# Antibody Fv variants against a DNA ligase BRCT domain

An arginine on a surface loop marks this site on the BRCT domain of DNA ligase from Protochlamydia amoebophila. All structures and binding effects here come from structure prediction and are presumably reasonable estimates, not measurements.

Target: FTNHAFQGKIFVLTGSLEHYTRQSAASLIKERGGKVSDSVSRKTNYVVAGAEPGSKLDKARTLGIPVLNEKEFISLCH

Starting Fv: VH: EVTLKESGPALVKPTQTLTLTCTFSGFSLTTDDIGVGWIRQPPGKALEWLANIWHDDDKFYNPSLKNRLTISKDTSKNQVVLTMTNMDPVDTATYYCARSGPYLFSVWGQGTMVTVSS VL: DIQMTQSPSSLSASVGDRVTITCLASEDINLYLAWYQQKPGKAPKLLIYAAYNLQSGVPSRFSGSGSGTDYTLTISSLQPEDFATYYCQQGDWSSSTFGGGTKVEIK

In silico complex, binder last:
Amino acid sequence: FTNHAFQGKIFVLTGSLEHYTRQSAASLIKERGGKVSDSVSRKTNYVVAGAEPGSKLDKARTLGIPVLNEKEFISLCH
Amino acid sequence: EVTLKESGPALVKPTQTLTLTCTFSGFSLTTDDIGVGWIRQPPGKALEWLANIWHDDDKFYNPSLKNRLTISKDTSKNQVVLTMTNMDPVDTATYYCARSGPYLFSVWGQGTMVTVSS
Amino acid sequence: DIQMTQSPSSLSASVGDRVTITCLASEDINLYLAWYQQKPGKAPKLLIYAAYNLQSGVPSRFSGSGSGTDYTLTISSLQPEDFATYYCQQGDWSSSTFGGGTKVEIK
């Protein structure tokens, strides 16, 4: 995909993805100009939630940040 | 339970400054990444965003109104204050405050009607 | 400044009808769209955030869809309590813009 699809976007990863490690998901984000953060904030653009997500999912819902499952995340990568 | 309530004058004369206070409970602006926003609605018309203030005191204003608006907070009192200078009859509206996330307004106050006339 | 064009401005429908309302953004808003319901004399109520996430307590007959610049609110089977005005809203932590509203009236 293009190297700018996520320019200026901040992602938080939580839980376990089915087909990607956190490292490989982070690489997909960085290759497209995005950033990965360890914590959810008002500046977070997306939370990618796998299985058994923790408190990061709860914070994303409270703040109204888009939560993507793995399929939605991969679709956004194209 | 999260609640917000607007207070201020029901009637303001043209050129006067409007001061509105939002008093809220069930959340605190000492919590990271939460805010309070102000939105107005002229009778029979659409909603118009005015301003936001965040827990870290970042402030943002509707660009078309920014020279007339000032927002501030008192976290110890759970209050947010909006002032709007040089009021005009076209500013007649219901004014709402709301708990704000970055992409939404999750809980709204009941609103307070402000009429601007001589 | 991002403009939101909401259509239609009003519609008439019967209980049980499927109702769709659209919002068109002047530029890509990346799913950062919320939908609100407002009844006369009441404050708006959040229905949907992030384009398609249903707010807690909102009936499942409400759904959101869309991407990029084009977004839709759907009410799958209109109920008597759904006659209201609906607003879309885009924003981020630094600004917000509302659509012009859609009044849904009983036929």
């Amino acid at each position: 995909f293009t190297n700018h699809a996520f320019q200026g976007k901040i992602f938080v990863l939580t839980g376990s993805l089915e087909h990607y490690t956190r490292q490989s998901a982070a690489s997909l984000i960085k290759e497209r100009g995005g950033k990965v953060s360890d914590s959810v904030s008002r500046k977070t653009n997306y939370v990618v939630a796998g299985a058994e997500p923790g408190s990061k999912l709860d914070k994303a819902r409270t703040l109204g940040i888009p939560v993507l499952n793995e399929k939605e995340f991969i679709s956004l990568c194209h | 339970e999260v609640t917000l309530k607007e207070s201020g004058p029901a009637l303001v004369k043209p050129t006067q400054t409007l001061t509105l206070t939002c008093t809220f409970s069930g959340f605190s602006l000492t919590t990271d990444d939460i805010g309070v926003g102000w939105i107005r609605q002229p009778p029979g018309k659409a909603l118009e965003w005015l301003a936001n203030i965040w827990h870290d005191d970042d402030k943002f204003y509707n660009p078309s109104l920014k020279n007339r608006l000032t927002i501030s907070k008192d976290t110890s009192k759970n209050q947010v204050v909006l002032t709007m200078t040089n009021m005009d009859p076209v500013d007649t509206a219901t004014y709402y405050c709301a708990r704000s996330g970055p992409y939404l307004f999750s809980v709204w106050g009941q609103g307070t009607m402000v009429t601007v006339s001589s | 400044d991002i403009q939101m064009t909401q259509s239609p401005s009003s519609l008439s429908a019967s209980v049980g009808d499927r109702v769709t309302i659209t919002c068109l953004a002047s530029e890509d808003i990346n799913l950062y769209l919320a939908w609100y319901q407002q009844k006369p004399g009441k404050a708006p109520k959040l229905l949907i955030y992030a384009a398609y996430n249903l707010q807690s307590g909102v009936p499942s007959r409400f759904s959101g869809s869309g991407s990029g610049t084009d977004y839709t609110l759907t009410i799958s089977s209109l109920q008597p309590e759904d006659f209201a005005t609906y607003y879309c809203q885009q924003g981020d932590w630094s600004s917000s813009t509302f659509g012009g509203g859609t009044k849904v009236e009983i036929k």

Numbering is sequential along each chain. H: and L: mark the binder's heavy and light chains; target residues have no prefix. Initially, the heavy-chain loops surround R42, while CDR-H3 and the light chain cover G64 to P66. Each design is compared with its template, the best design so far.

## W to E at position H:54, N to E at position L:30

H:W54 rests against R42, and the L:N30 backbone hydrogen-bonds to Y46. The predicted outcome for binding is a decline. No reliable pose emerges to explain it, and the starting Fv remains the template.

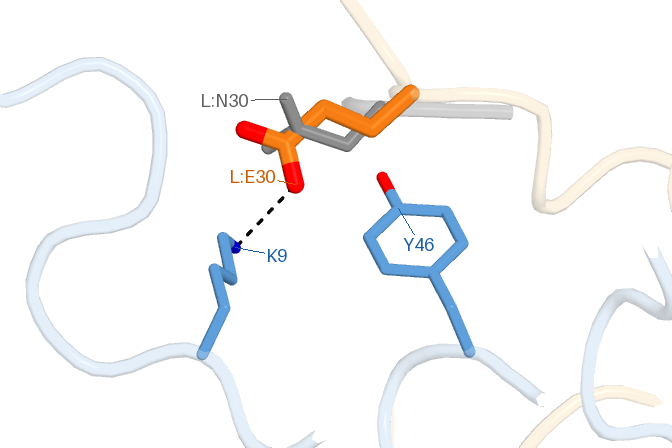
N to E at position L:30 near K9 and Y46, with the old side chain gray, the new orange and target residues blue. The close-ups each come from a single predicted structure, whose polar contacts are dashed; the discussion ignores those that don't recur across predictions.

## D to K at position H:56, Y to N at position L:52

H:D56 forms a salt bridge with R42; L:Y52 has no steady contact. The computed verdict is destabilizing for binding, and both mutations are dropped. The pose is uncertain, though lysine could plausibly repel R42.

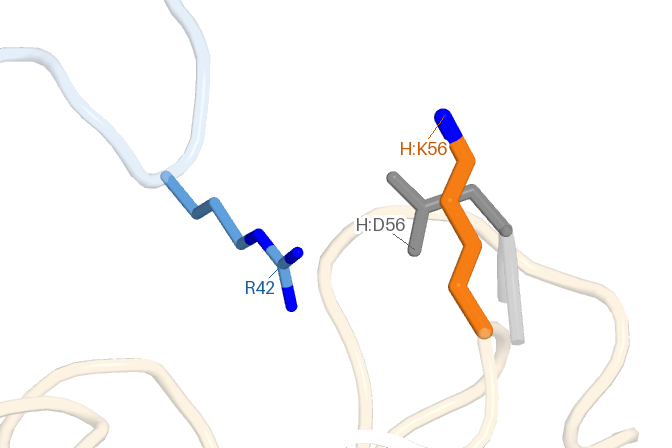
D to K at position H:56, with R42.

## Y to S at position L:49

Framework residue L:Y49 lies against G64. The bottom line is that predicted binding is about the same, and the template stays. Serine cannot be placed reliably, but the ring appears dispensable.

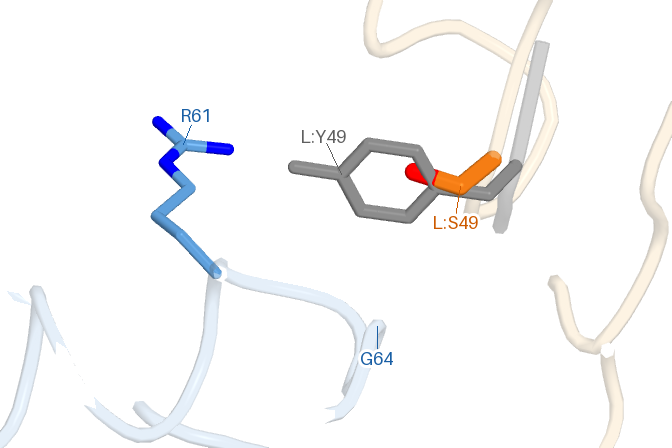
Y to S at position L:49, with R61 and G64.

## Y to R at position L:32

In CDR-L1, L:Y32 hydrogen-bonds to N45 and packs against it and P66. The predicted outcome is a large improvement, making this the template.

Arginine keeps the P66 contact, loses N45 and sits near the like-charged K9. Elsewhere, H:Y103 trades T44 and I65 for a hydrogen bond to the G64 backbone, L:N30 gains a bond to Y46, and L:L31 meets P66. The benefit may come from this wider resettling.

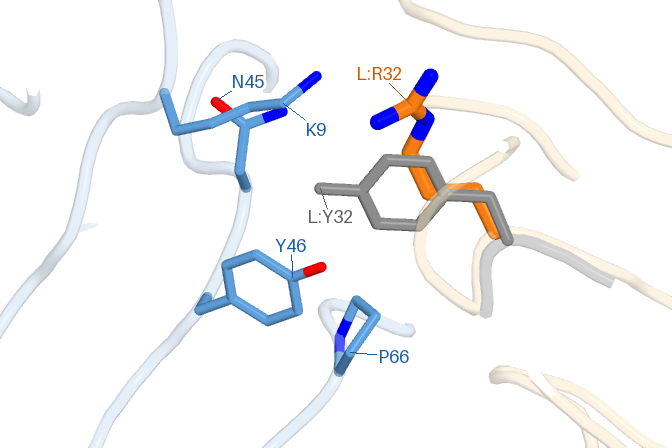
Y to R at position L:32, with K9, N45 and P66.

## D to M at position H:56, Y to H at position L:49

H:D56 pairs with R42, and L:Y49 touches G64. The modelled verdict is strongly destabilizing for binding, so neither mutation is kept. No dependable pose results; losing the acid beside R42 is a possible cause.

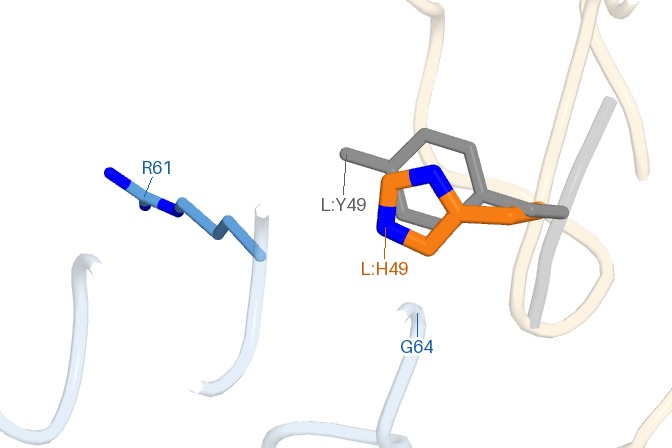
Y to H at position L:49, with R61 and G64.

## D to E at position H:58, Y to R at position L:52

H:D58 forms a salt bridge with R42, while L:Y52 only grazes V67 and E72. The bottom line is improved predicted binding, and both mutations enter the template. H:E58 preserves its bridge, and L:R52 adds one to E72 on a target helix. This new charge pair probably helps, although neither mutation is tested alone.

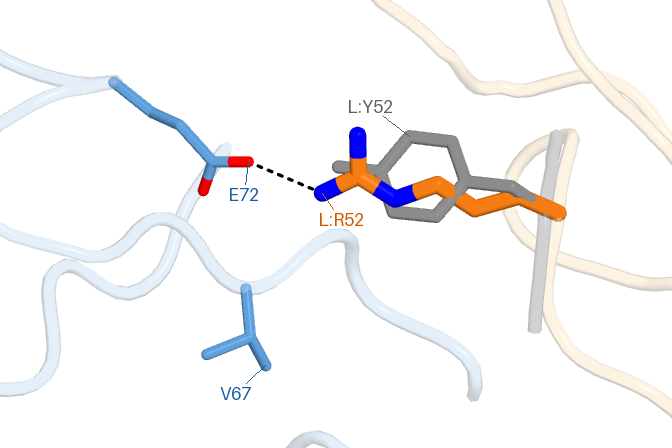
Y to R at position L:52, with V67 and E72.

## Y to W at position H:103

In CDR-H3, H:Y103 lies against G64 and hydrogen-bonds to its backbone. The expected outcome for binding is a decline, so tyrosine stays. Tryptophan retains both interactions, and new hydrogen bonds appear elsewhere, so the contacts do not explain the loss.

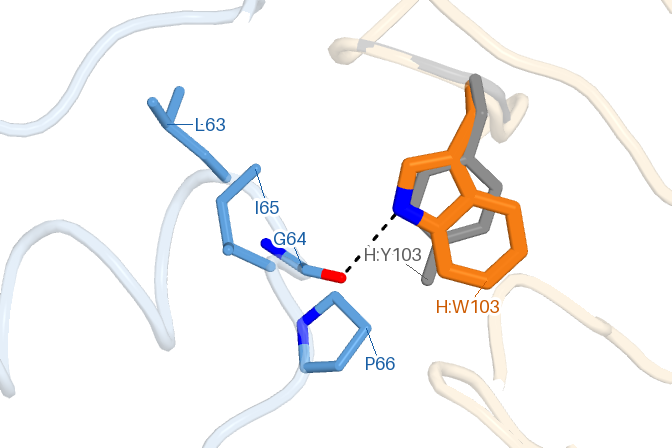
Y to W at position H:103, with L63 through P66.

## P to S at position H:102, Y to V at position L:49

H:P102 packs against R42, L63 and I65, and L:Y49 against G64. The computed verdict is stabilizing for binding, and both mutations carry forward.

H:S102 gives up I65 but hydrogen-bonds to the R42 backbone. L:V49 still meets G64, and H:L104 now reaches L63. Unlike proline, serine can donate hydrogen bonds, which may explain the gain, though valine could also contribute.

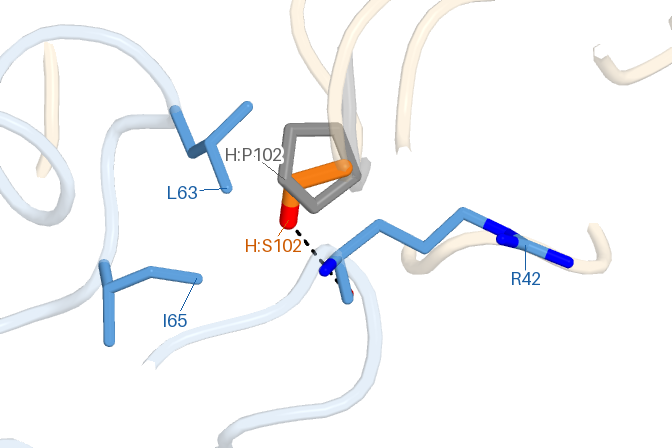
P to S at position H:102, with R42, L63 and I65.

## D to M at position H:33, H to Y at position H:55

In CDR-H1, H:D33 forms salt bridges with R42 and K59, bonds to the R42 backbone and touches S41 and L63. H:H55 only brushes R42. The bottom line is much poorer predicted binding, and the template stands. H:M33 merely skims K59 and L63, while H:Y55 remains peripheral. Losing the carboxylate between two basic residues is the likely cost.

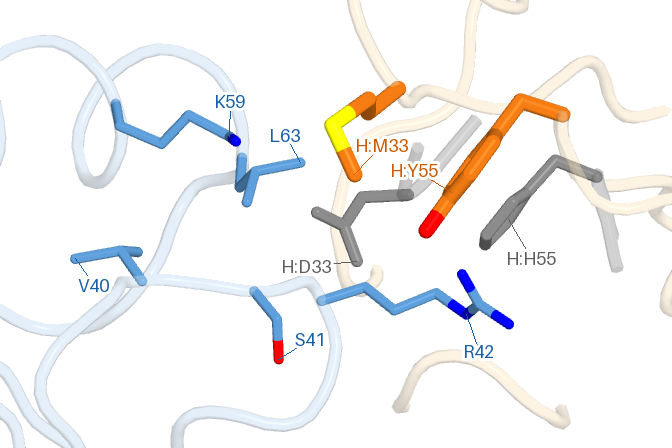
D to M at position H:33 and H to Y at position H:55, with R42, K59 and L63.

## G to L at position H:101, Y to K at position H:103

H:G101 scarcely reaches L63, and H:Y103 engages G64. The predicted outcome for binding is a decline, and both mutations are dropped. H:L101 packs against L63, but H:L104 loses that contact. H:K103 leaves G64 for the T44 backbone, and L:R32 leaves P66. These losses may outweigh the new packing.

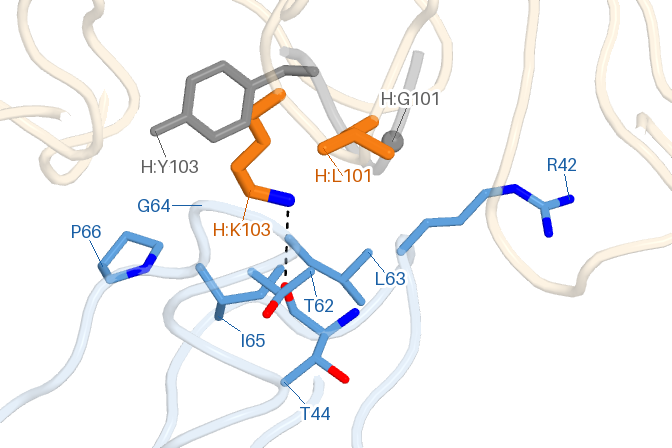
G to L at position H:101 and Y to K at position H:103, with T44, L63 and G64.

## D to Q at position H:33, R to S at position L:32

H:D33 bridges R42 and K59, and L:R32 rests on P66. The modelled verdict is strongly destabilizing for binding, leaving the template unchanged. Both replacements make only glancing contact, and H:Y103 loses its G64 hydrogen bond while gaining I65 and P66. Neutral glutamine cannot form salt bridges and serine has little reach, so either may be responsible.

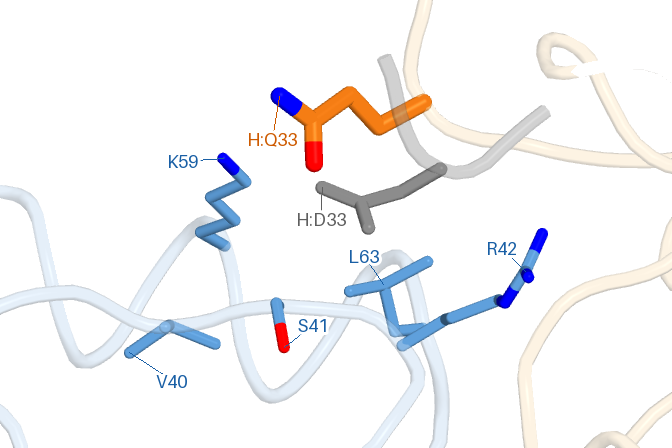
D to Q at position H:33, with S41, R42, K59 and L63.

## S to D at position H:102, R to W at position L:52

H:S102 bonds to the R42 backbone, and L:R52 pairs with E72. The bottom line is far poorer expected binding, and neither mutation is kept. Aspartate still touches R42 and L63 but lacks the hydrogen bond, while tryptophan meets E72 without a complementary charge. Packing alone seems a poor substitute for these polar interactions.

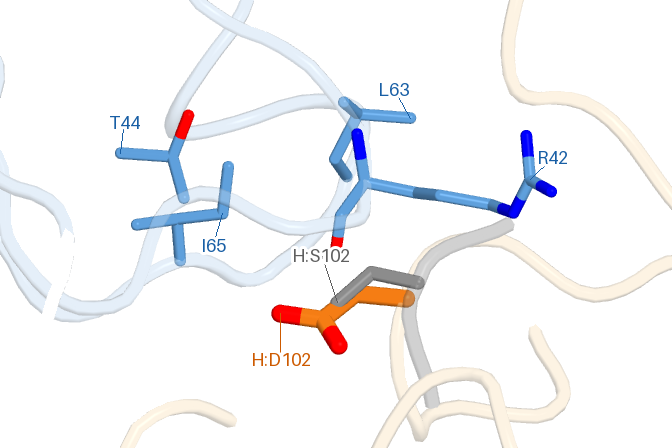
S to D at position H:102, with R42 and L63.

## D to E at position H:33, R to K at position L:32

H:D33 pairs with both R42 and K59, while L:R32 contacts P66. The computed outcome for binding is a decline, so the template holds. H:E33 keeps R42 but loses K59, L:K32 stays on P66, and L:V49 leaves G64. The longer acid may fit less well, although lysine's effect cannot be separated.

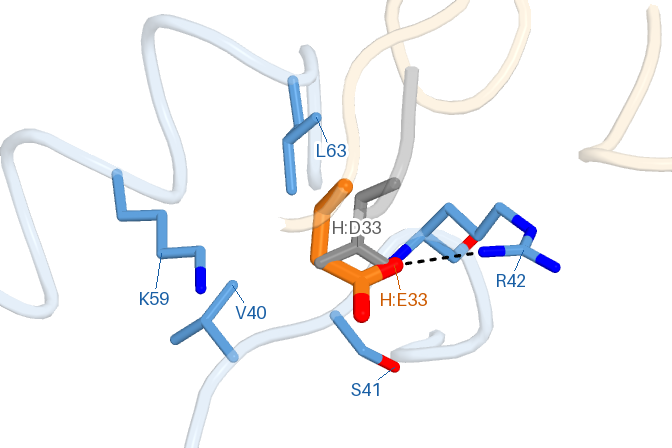
D to E at position H:33, with R42 and K59.

## S to F at position H:102, N to G at position L:30

H:S102 hydrogen-bonds to the R42 backbone, and L:N30 to Y46. The predicted verdict is strongly destabilizing for binding, and both mutations are discarded. Both bonds disappear, and L:R32 lies close to K9. Phenylalanine adds packing against I65, apparently too little to compensate.

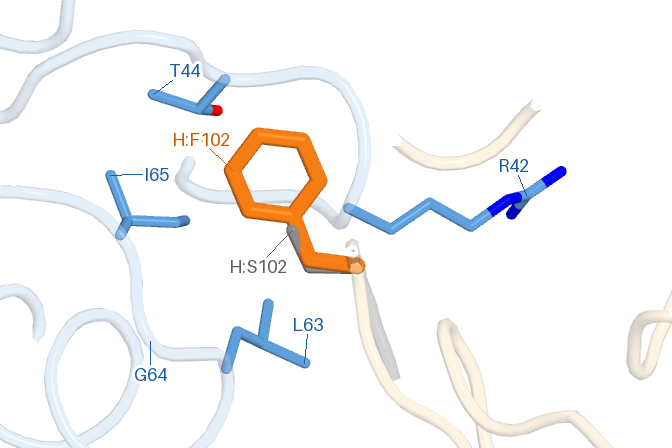
S to F at position H:102, with R42, L63 and I65.

## Y to R at position H:103, L to Y at position H:104

H:Y103 bonds to the G64 backbone, and H:L104 covers L63 and G64. The bottom line is much poorer modelled binding, and the template is retained.

H:R103 turns to the R42 and T44 backbones, while H:Y104 takes over the G64 bond but loses L63. H:S102 shifts its bond from R42 to L63, and L:R32 leaves P66. This rearranged network presumably fits the site less well.

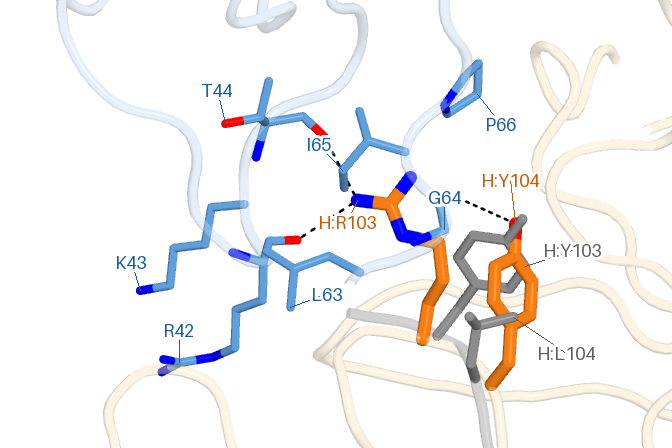
Y to R at position H:103 and L to Y at position H:104, with R42, T44, L63 and G64.

## The resulting Fv and the site's preferences

The best design overall is the one that introduces H:S102 and L:V49, carrying L:R32, H:E58 and L:R52 from earlier templates. Its interface is confidently modelled, and it is predicted to bind far better than the start.

Final Fv: VH: EVTLKESGPALVKPTQTLTLTCTFSGFSLTTDDIGVGWIRQPPGKALEWLANIWHDDEKFYNPSLKNRLTISKDTSKNQVVLTMTNMDPVDTATYYCARSGSYLFSVWGQGTMVTVSS VL: DIQMTQSPSSLSASVGDRVTITCLASEDINLRLAWYQQKPGKAPKLLIVAARNLQSGVPSRFSGSGSGTDYTLTISSLQPEDFATYYCQQGDWSSSTFGGGTKVEIK

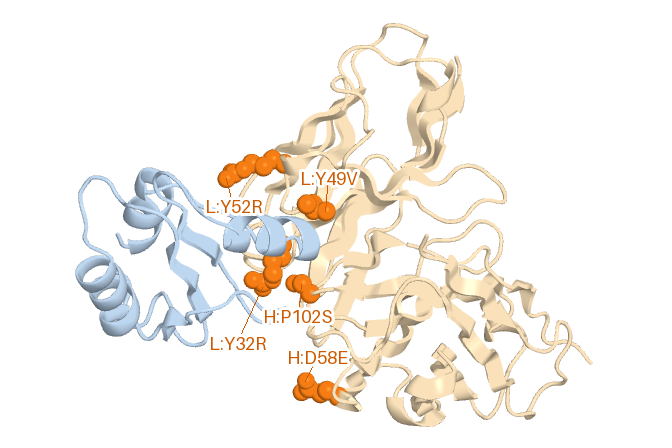
The final complex, with the target pale blue, the binder pale orange and side chains differing from the start as orange spheres.

The predictions favor surrounding R42 with acids and aromatic rings. H:D33 reaches both R42 and K59, H:D56 pairs with R42, and H:E58 bridges R42 and K43, while H:W54 and L:W93 pack alongside. A small hydrogen-bond donor at H:102 appears to suit the R42 backbone.

Along L63 to P66, they favor tyrosine at H:103, leucine at H:104 and arginine at L:32, the only mutation to give a predicted gain on its own. At the edges, L:N30 offers a hydrogen bond to Y46 and L:R52 a countercharge to E72, while L:49 tolerates a smaller side chain.

They argue against removing the acids at H:33 or H:56, lengthening H:33, making H:102 bulky or acidic, and placing tryptophan or a basic residue at H:103. Apart from the tryptophan, these cautions rest on paired mutations and remain inferences.